# Designing a minibinder for a TfoX N-terminal domain

A methionine in a loop of the target met a whole cluster of binder side chains, at a site that also offered nonpolar strand residues and several positive charges. The target was a TfoX N-terminal domain-containing protein from Mucilaginibacter, and the binder was a helical protein of 92 residues. All structures and outcomes were computed, with binding judged from models of the complex and not from experiment.

Target sequence: MPYDKFLAERLRMALARVPNIVVEEQYKMGGVTFMVNDIMCTRAHRSGGIMQRCLPQLTDELVKNAGVQRMEMRGKPLKTGWLLISPEAVDSEAEFEFWLDIALEAGKVAKPSKKRTE

Starting binder: DLEFLFFLLENAPNIEEFAKVAIEVFDVFEEFFKDTEDYQDVKEIKKDAKALLEKAEKGNSKAYKVAADRVVDYIVMIYFEFQEEMKKLKKN

This is the structural model for those sequences.
Amino acid sequence: MPYDKFLAERLRMALARVPNIVVEEQYKMGGVTFMVNDIMCTRAHRSGGIMQRCLPQLTDELVKNAGVQRMEMRGKPLKTGWLLISPEAVDSEAEFEFWLDIALEAGKVAKPSKKRTE
Amino acid sequence: DLEFLFFLLENAPNIEEFAKVAIEVFDVFEEFFKDTEDYQDVKEIKKDAKALLEKAEKGNSKAYKVAADRVVDYIVMIYFEFQEEMKKLKKN
């Protein structure tokens, strides 16, 4: 009950329309995480925002959008591409779809088997 | 000290060192969330992460990369919730 049920339902319904993916939901720490093909993709967290993946090289540009921040430690960005998106930044359907597409694209390339050829 | 652990995690030279540091990170999280409603979830995530790392220690470099990436995702998720909880404590 602590997570934003409307935001989670929006994510669930949008992901259900994406062809050829397997979506699993994990209810941990007061939020719901959507696993797409066994990769953590996006999460509706208890305070009403979204934590989602992005391609790391896009982070600097994406955080120029209002209400979007990168994950940081010690005032420095984490090397992984993770974004914190306020509820206001996904108010419109167009904004919501834009961010979800970013997360889905990042999930496609985050799968380790493609990056483990040396 | 969590900052230092993240530095060590990012710079771990092999899976054995990565696993040691990751477990220390989860230990810090487990202690922090001990008296919260999230305690059981943190313990379950830590258990899952340990299993991934133990399996990867028996595998090759590909197994290490898969396990490490998944453990990092867990750490990032808990770290976000840790930061949110810290904000609440400072407001009190």

That methionine, the target's Met29, touched binder helices 2, 3 and 4. Helix 4 also covered the target's strands, while helix 1 reached its Met73 loop. Each design was made from the running best, initially the starting binder, and compared with it. All mutations were in the binder.

## The Met29 loop and the neighboring strands

Val42Ile in helix 3, with Glu81Gln in helix 4, was predicted to destabilize the complex. Both original residues had touched the target's Met29, and Glu81 had formed a salt bridge with its Arg43. The binder docked differently, leaving Ile42 without a lasting contact and the neutral Gln81 grazing the target's Lys79 and Ser113.

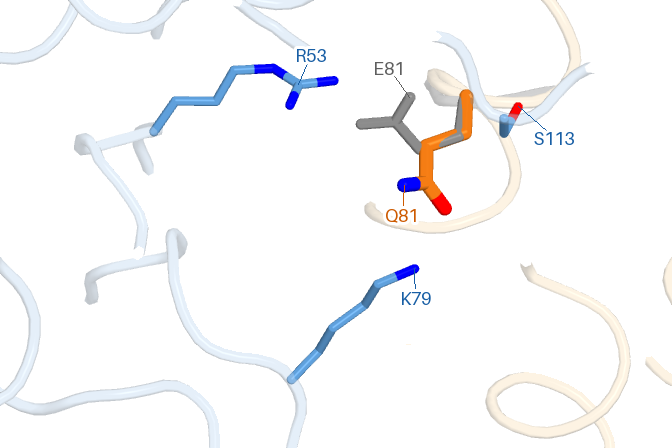
Glu81Gln near target Arg53, Lys79 and Ser113, with the old binder laid onto the new pose (old side chain gray, new orange, target residues blue). Dashes in these pictures mark polar contacts in a single prediction; the text counts only contacts that most of the models share.

Lys62Ile and Phe80Leu, both in helix 4, were far inferior by the score. Position 62 stayed off the interface. In a shifted pose, Leu80 kept the phenylalanine's target partners, His45, Met71 and Leu84, and added Met51. A branched chain may have fitted there less well than a flat ring.

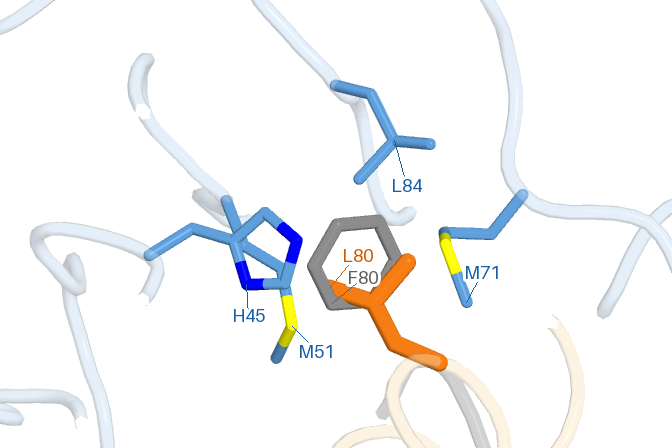
Phe80Leu beside target His45, Met51, Met71 and Leu84.

Asp41Gln in helix 3, with Lys62Gln and Asp69Tyr in helix 4, was expected to hurt greatly. Asp41 had lain against the target's Lys28 and hydrogen-bonded to its Met29 backbone. The binder settled in another orientation, with Gln41 at the target's Leu78 and Lys79, the previously free position 69 on its Arg46, and position 62 still unengaged. The short aspartate may have helped locate the loop.

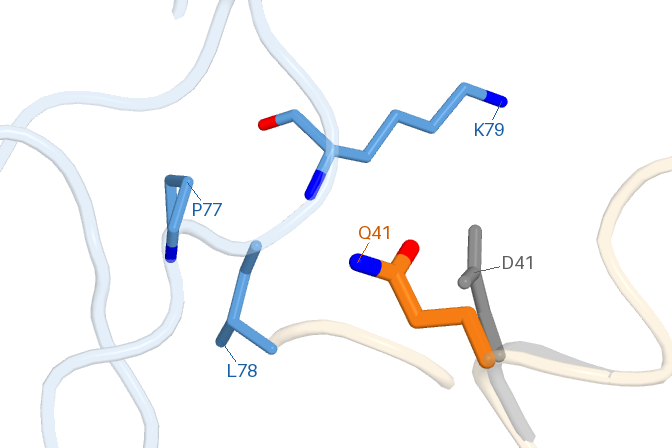
Asp41Gln near target Pro77, Leu78 and Lys79, with the old binder laid onto the new pose.

The pair Asp38Tyr (helix 3) and Arg70Lys (helix 4) was inferior by the score. Asp38 had both touched the target's Met29 and paired with its Arg46, a salt bridge that neutral tyrosine cannot make. The pose changed, carrying Tyr38 to the target's Lys79, and position 70 lost its faint contact.

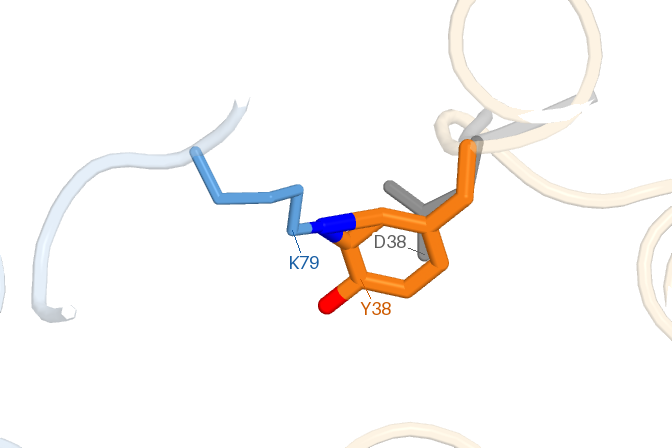
Asp38Tyr near target Lys79, with the old binder laid onto the new pose.

Asp38Trp, with Lys62Tyr and Lys65Asp in helix 4, was predicted to destabilize the complex. Positions 62 and 65 had no stable contacts before or after. Trp38 left the target's Met29 and Arg46 for its Lys79 in a different pose, again suggesting that a small acid helped to orient the binder.

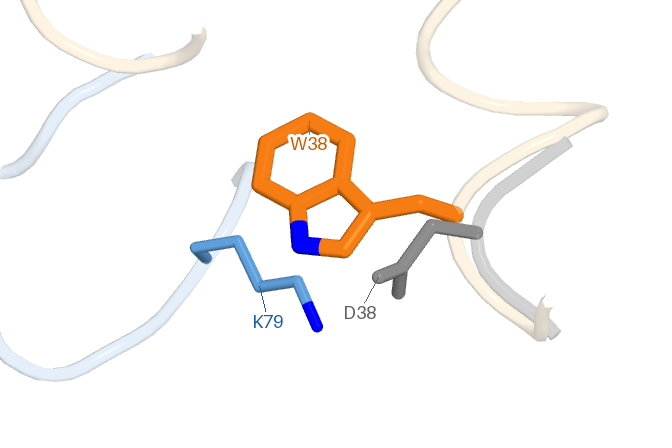
Asp38Trp near target Lys79, with the old binder laid onto the new pose.

Glu10Val, Ile45Met and Ile78Pro, in helices 1, 3 and 4 respectively, were expected to hurt severely. Met45 and Pro78 still reached the target's Met29, but the pose shifted and helix 1 lost contacts, including that of position 10 with the target's Lys79. Proline lacks the backbone hydrogen that a helix uses for bonding, so it may have distorted helix 4.

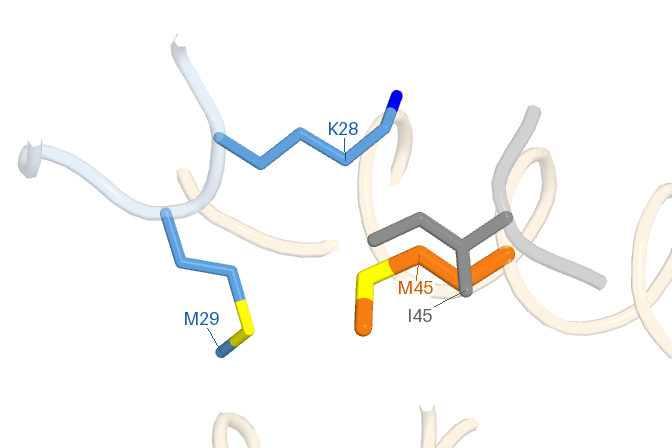
Ile45Met beside target Lys28 and Met29.

## The patch around Trp82

Phe6Ala in helix 1, Asp38Asn and helix 4's Val76Asp were predicted to destabilize the complex greatly. Val76 had nestled among the target's Met51, Met71, Leu78 and Trp82, of which Asp76 retained only Trp82. It gained a hydrogen bond there, probably poor compensation for placing a charge in nonpolar surroundings. Asn38 also lost the bridge to the target's Arg46, while Ala6 still reached its Met73.

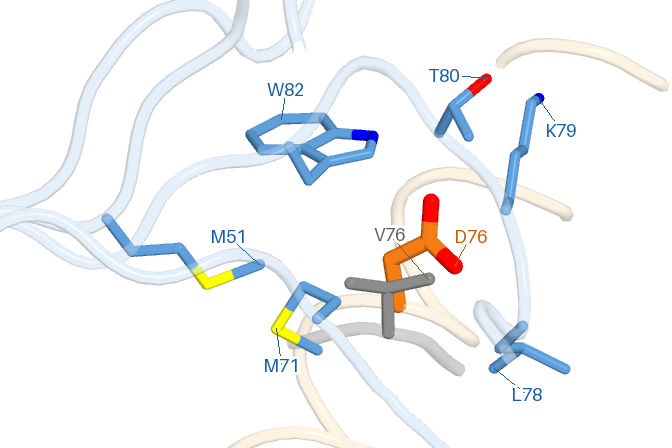
Val76Asp among target Met51, Met71, Leu78, Lys79, Thr80 and Trp82.

Glu3Asp in helix 1, with Val76Thr, left the score essentially unchanged. The shorter Asp3 kept the target's Arg74 but lost Met73, and Thr76 touched only its Met71 and Trp82. Threonine is uncharged and shaped like valine, which may explain the tolerance. Neither mutation was retained.

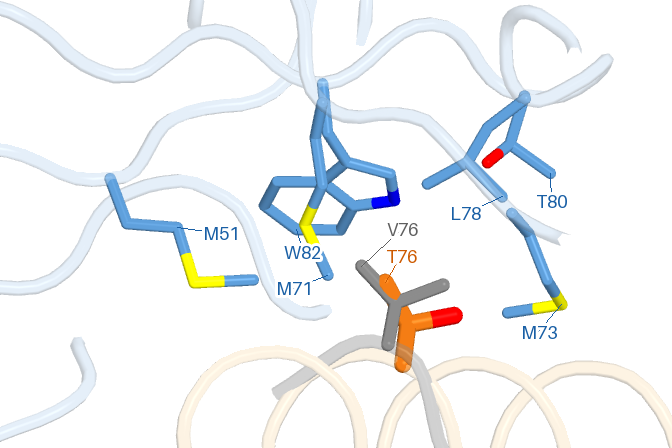
Val76Thr among target Met51, Met71, Met73, Leu78, Thr80 and Trp82.

Tyr74Asn and Val76Leu, both in helix 4, were predicted to stabilize the complex and were carried into a new running best. Asn74 only brushed the target's Met40, where tyrosine had rested. Leu76 kept the target's Met71 and Trp82, exchanging Met51 and Leu78 for Thr80. The binder's Tyr79 gained a hydrogen bond to the target's Glu72 backbone, and its Glu3 a salt bridge to the target's Lys76. Leucine's longer reach may have suited the patch, but neither mutation was tested alone.

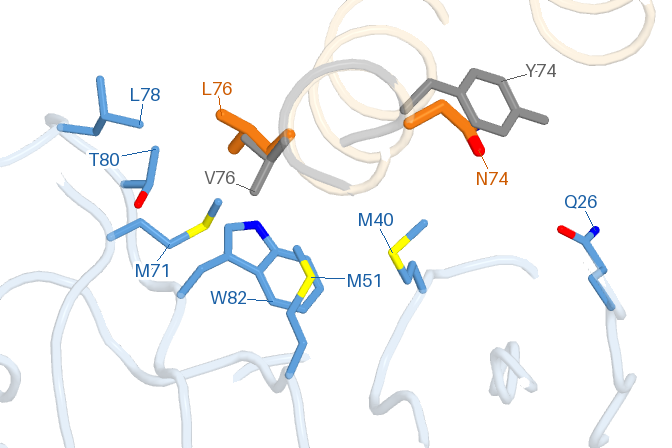
Val76Leu and Tyr74Asn with target Gln26, Met40, Met51, Met71, Leu78, Thr80 and Trp82.

## The His45 surface and the Met73 loop

Combining Asp38Tyr with Phe80His was far inferior by the score. Asp38 had engaged the target's Met29 and Arg46, and Phe80 its His45 and Leu84. The model could not place the new binder reliably, so no contacts could explain the result.

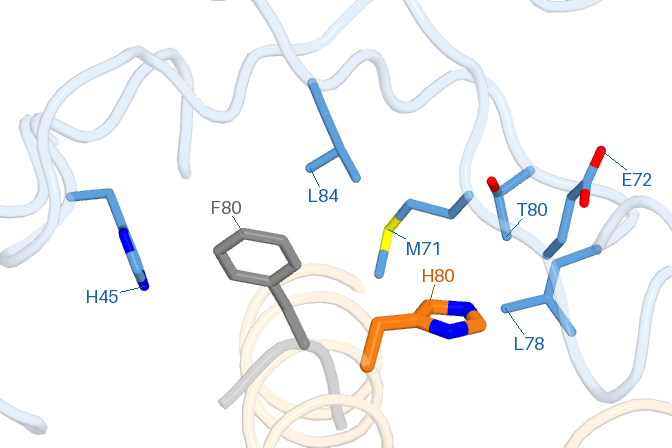
Phe80His laid onto the earlier design's pose, near target His45, Met71, Glu72, Leu78, Thr80 and Leu84.

Asn74Phe, Tyr79Leu and Phe80Tyr, all in helix 4, were expected to hurt badly. The binder docked differently, and none of the new residues held a contact. Leucine could not reproduce the side-chain hydrogen bonding or broad ring of Tyr79, which had lain along the target's Glu72, Met73 and Leu78. The added hydroxyl at position 80 may also have been hard to accommodate.

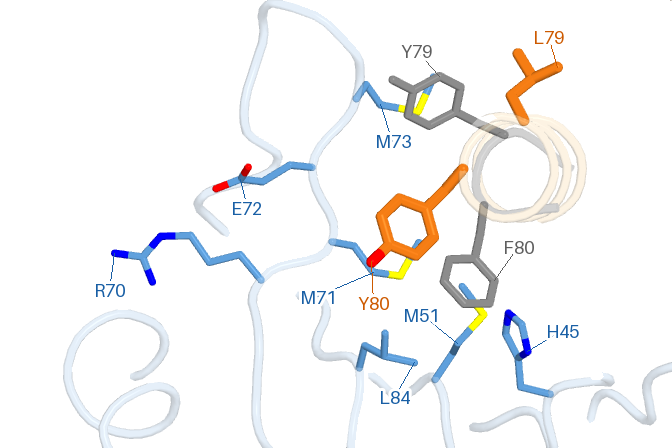
Phe80Tyr and Tyr79Leu with target His45, Met51, Arg70, Met71, Glu72, Met73 and Leu84.

Asp38Ala, Ile78Val and Phe80Leu were predicted to destabilize the complex markedly. Ala38 and Val78 still touched the target's Met29, and Leu80 added Met51 to its partners. However, the bridge to the target's Arg46 disappeared, and in the shifted pose the binder's Tyr79 lost its hydrogen bond. Smaller side chains apparently kept their neighbors without preserving the fit.

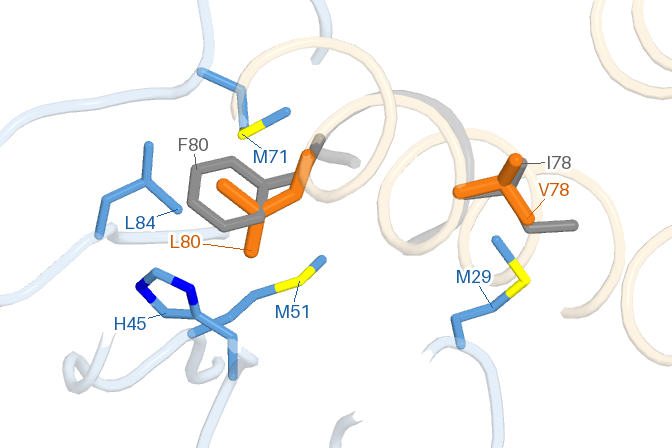
Phe80Leu and Ile78Val beside target Met29, His45, Met51, Met71 and Leu84.

Asp69Trp with Tyr79Lys, both in helix 4, was inferior by the score. Position 69 went from no contact to merely grazing the target's Arg53. Lys79 kept the target's Met73 but lost Leu78 and the Glu72 hydrogen bond, and the binder's Glu3 lost its bridges to the target's Arg74 and Lys76. A positive charge was plausibly ill suited to this basic loop.

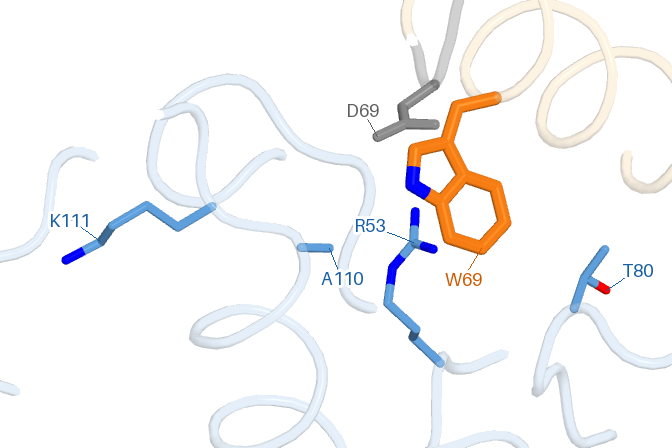
Asp69Trp near target Arg53, Thr80, Ala110 and Lys111.

Phe80Tyr, Glu81Ser and Gln83Tyr in helix 4 were expected to hurt considerably. The pose shifted, and Tyr80 left the target's His45 and Leu84 for its Met71, Glu72 and Met73. Ser81 lost the bridge to the target's Arg43, and Tyr83 lost the glutamine's hydrogen bond to its Glu72 backbone. Several supports thus went at once, and no single cause could be assigned.

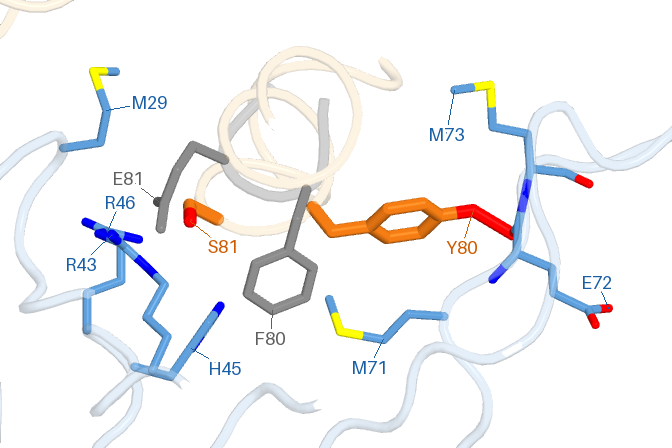
Phe80Tyr and Glu81Ser with target Met29, Arg43, His45, Arg46, Met71, Glu72 and Met73.

Glu10Leu, Phe80His and Glu81Val were superior by the score, and all three entered the running best. Position 10 remained marginal, brushing the target's Leu78 instead of Lys79. His80 kept a flat ring against the target's His45 and Leu84 and added Met51. Val81 gave up the Arg43 bridge but touched both Met29 and His45, while the binder's Asp48 gained a bridge to the target's Lys28.

Nonpolar packing at position 81 may have supplied what glutamine and serine could not. Histidine at position 80 had earlier fared very poorly alongside Asp38Tyr, so its value appeared to depend on the accompanying residues.

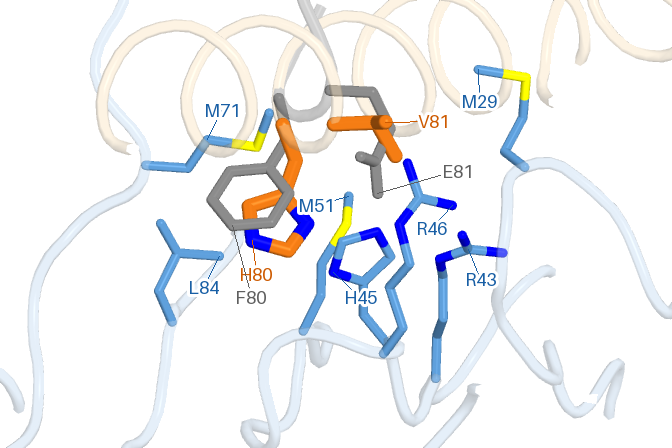
Phe80His and Glu81Val among target Met29, Arg43, His45, Arg46, Met51, Met71 and Leu84.

## The charged and polar rim

Ala12Asn in a loop, Glu44Leu in helix 3 and Glu84Asp in helix 4 were predicted to leave stability about the same. Position 12 stayed away from the target. Leu44 lost the salt bridge to the target's Lys28, whereas Asp84 hydrogen-bonded to its His45 and Ser47, which glutamate had simply touched. Loss and gain may have cancelled, and the running best was kept.

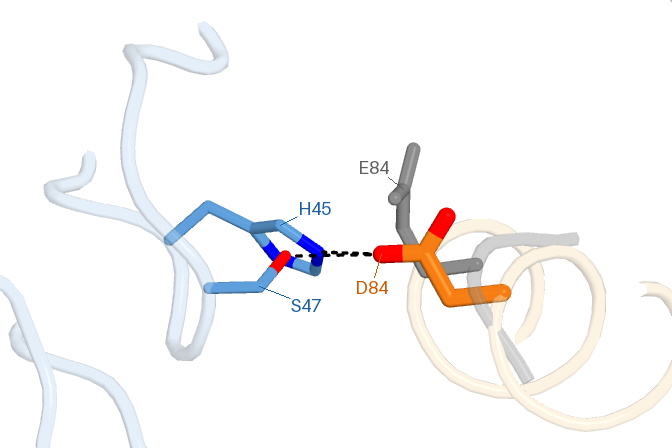
Glu84Asp beside target His45 and Ser47.

Phe6Ile, the loop mutation Pro13Lys and Asp38Tyr were expected to hurt. Ile6 preserved contact with the target's Met73, and position 13 remained outside the interface. Tyr38 stayed on the target's Met29 this time, but offered Arg46 a hydrogen bond in place of a salt bridge. That neutral interaction was possibly an inadequate substitute.

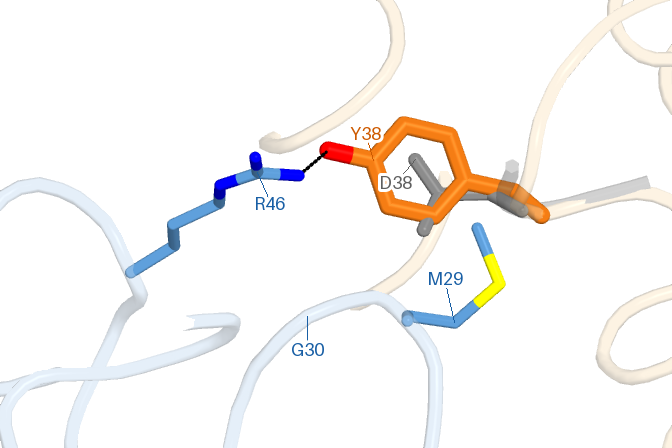
Asp38Tyr beside target Met29, Gly30 and Arg46.

Glu3Asp, with Lys20Asp in helix 2 and Arg70Ala in helix 4, was inferior by the score. Asp3 kept the bridge to the target's Arg74, position 20 made no contact, and position 70 lost only a glancing one. These local changes did not explain the result, although elsewhere the binder's Tyr79 and Val81 parted from the target's Met71 and His45, respectively.

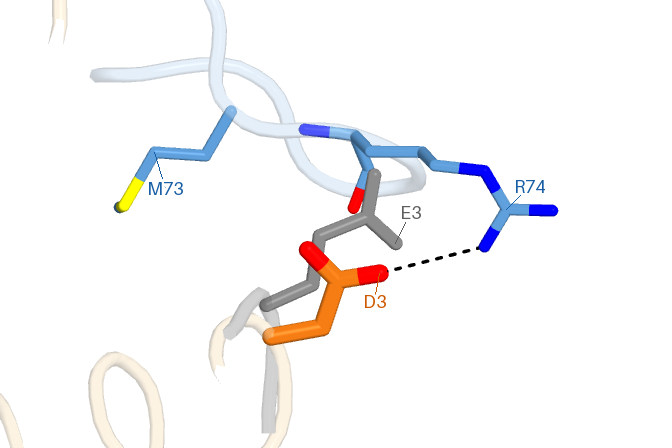
Glu3Asp beside target Met73 and Arg74.

## What this target wants from a binder

The best design overall carried Glu10Leu, Tyr74Asn, Val76Leu, Phe80His and Glu81Val. It was superior to the starting binder by the score, and its interface was modelled with confidence.

Final binder: DLEFLFFLLLNAPNIEEFAKVAIEVFDVFEEFFKDTEDYQDVKEIKKDAKALLEKAEKGNSKAYKVAADRVVDNILMIYHVFQEEMKKLKKN

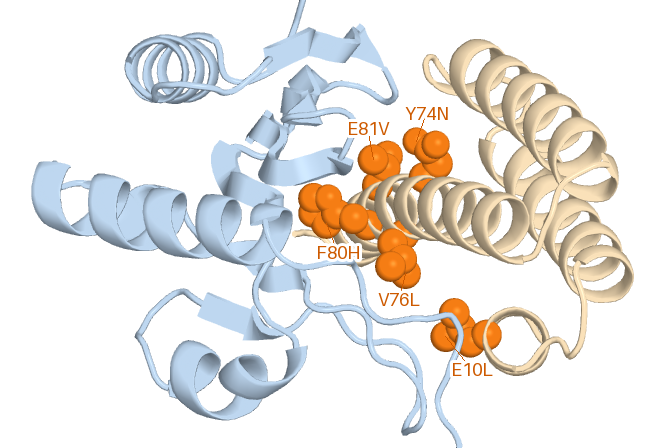
The final complex, with the target pale blue, the binder pale orange and side chains that differ from the start as orange spheres.

The predictions favored enclosing the target's Met29 with the binder's nonpolar Phe33, Val42, Ile45, Ile78 and Val81, edged by Asp38 and Asp41. Every design that replaced Asp38 fared worse, always with other mutations present, which suggested keeping a small acid opposite the target's Arg46. Binder acids also met the target's Lys28 (Glu44 and Asp48), Arg53 (Asp73) and Arg74 (Glu3), although the bridge from position 81 to Arg43 could be given up.

Along helix 4, the models favored an uncharged residue such as leucine at position 76 and tyrosine at 79, both near the target's Met71, with Met77 resting on its Met40. Position 80 suited a flat ring against the target's His45 and Leu84, either phenylalanine or histidine accompanied by Val81. The predictions argued against aspartate at 76, proline at 78, leucine or lysine at 79, and leucine or tyrosine at 80, though each was seen only in combination with other mutations.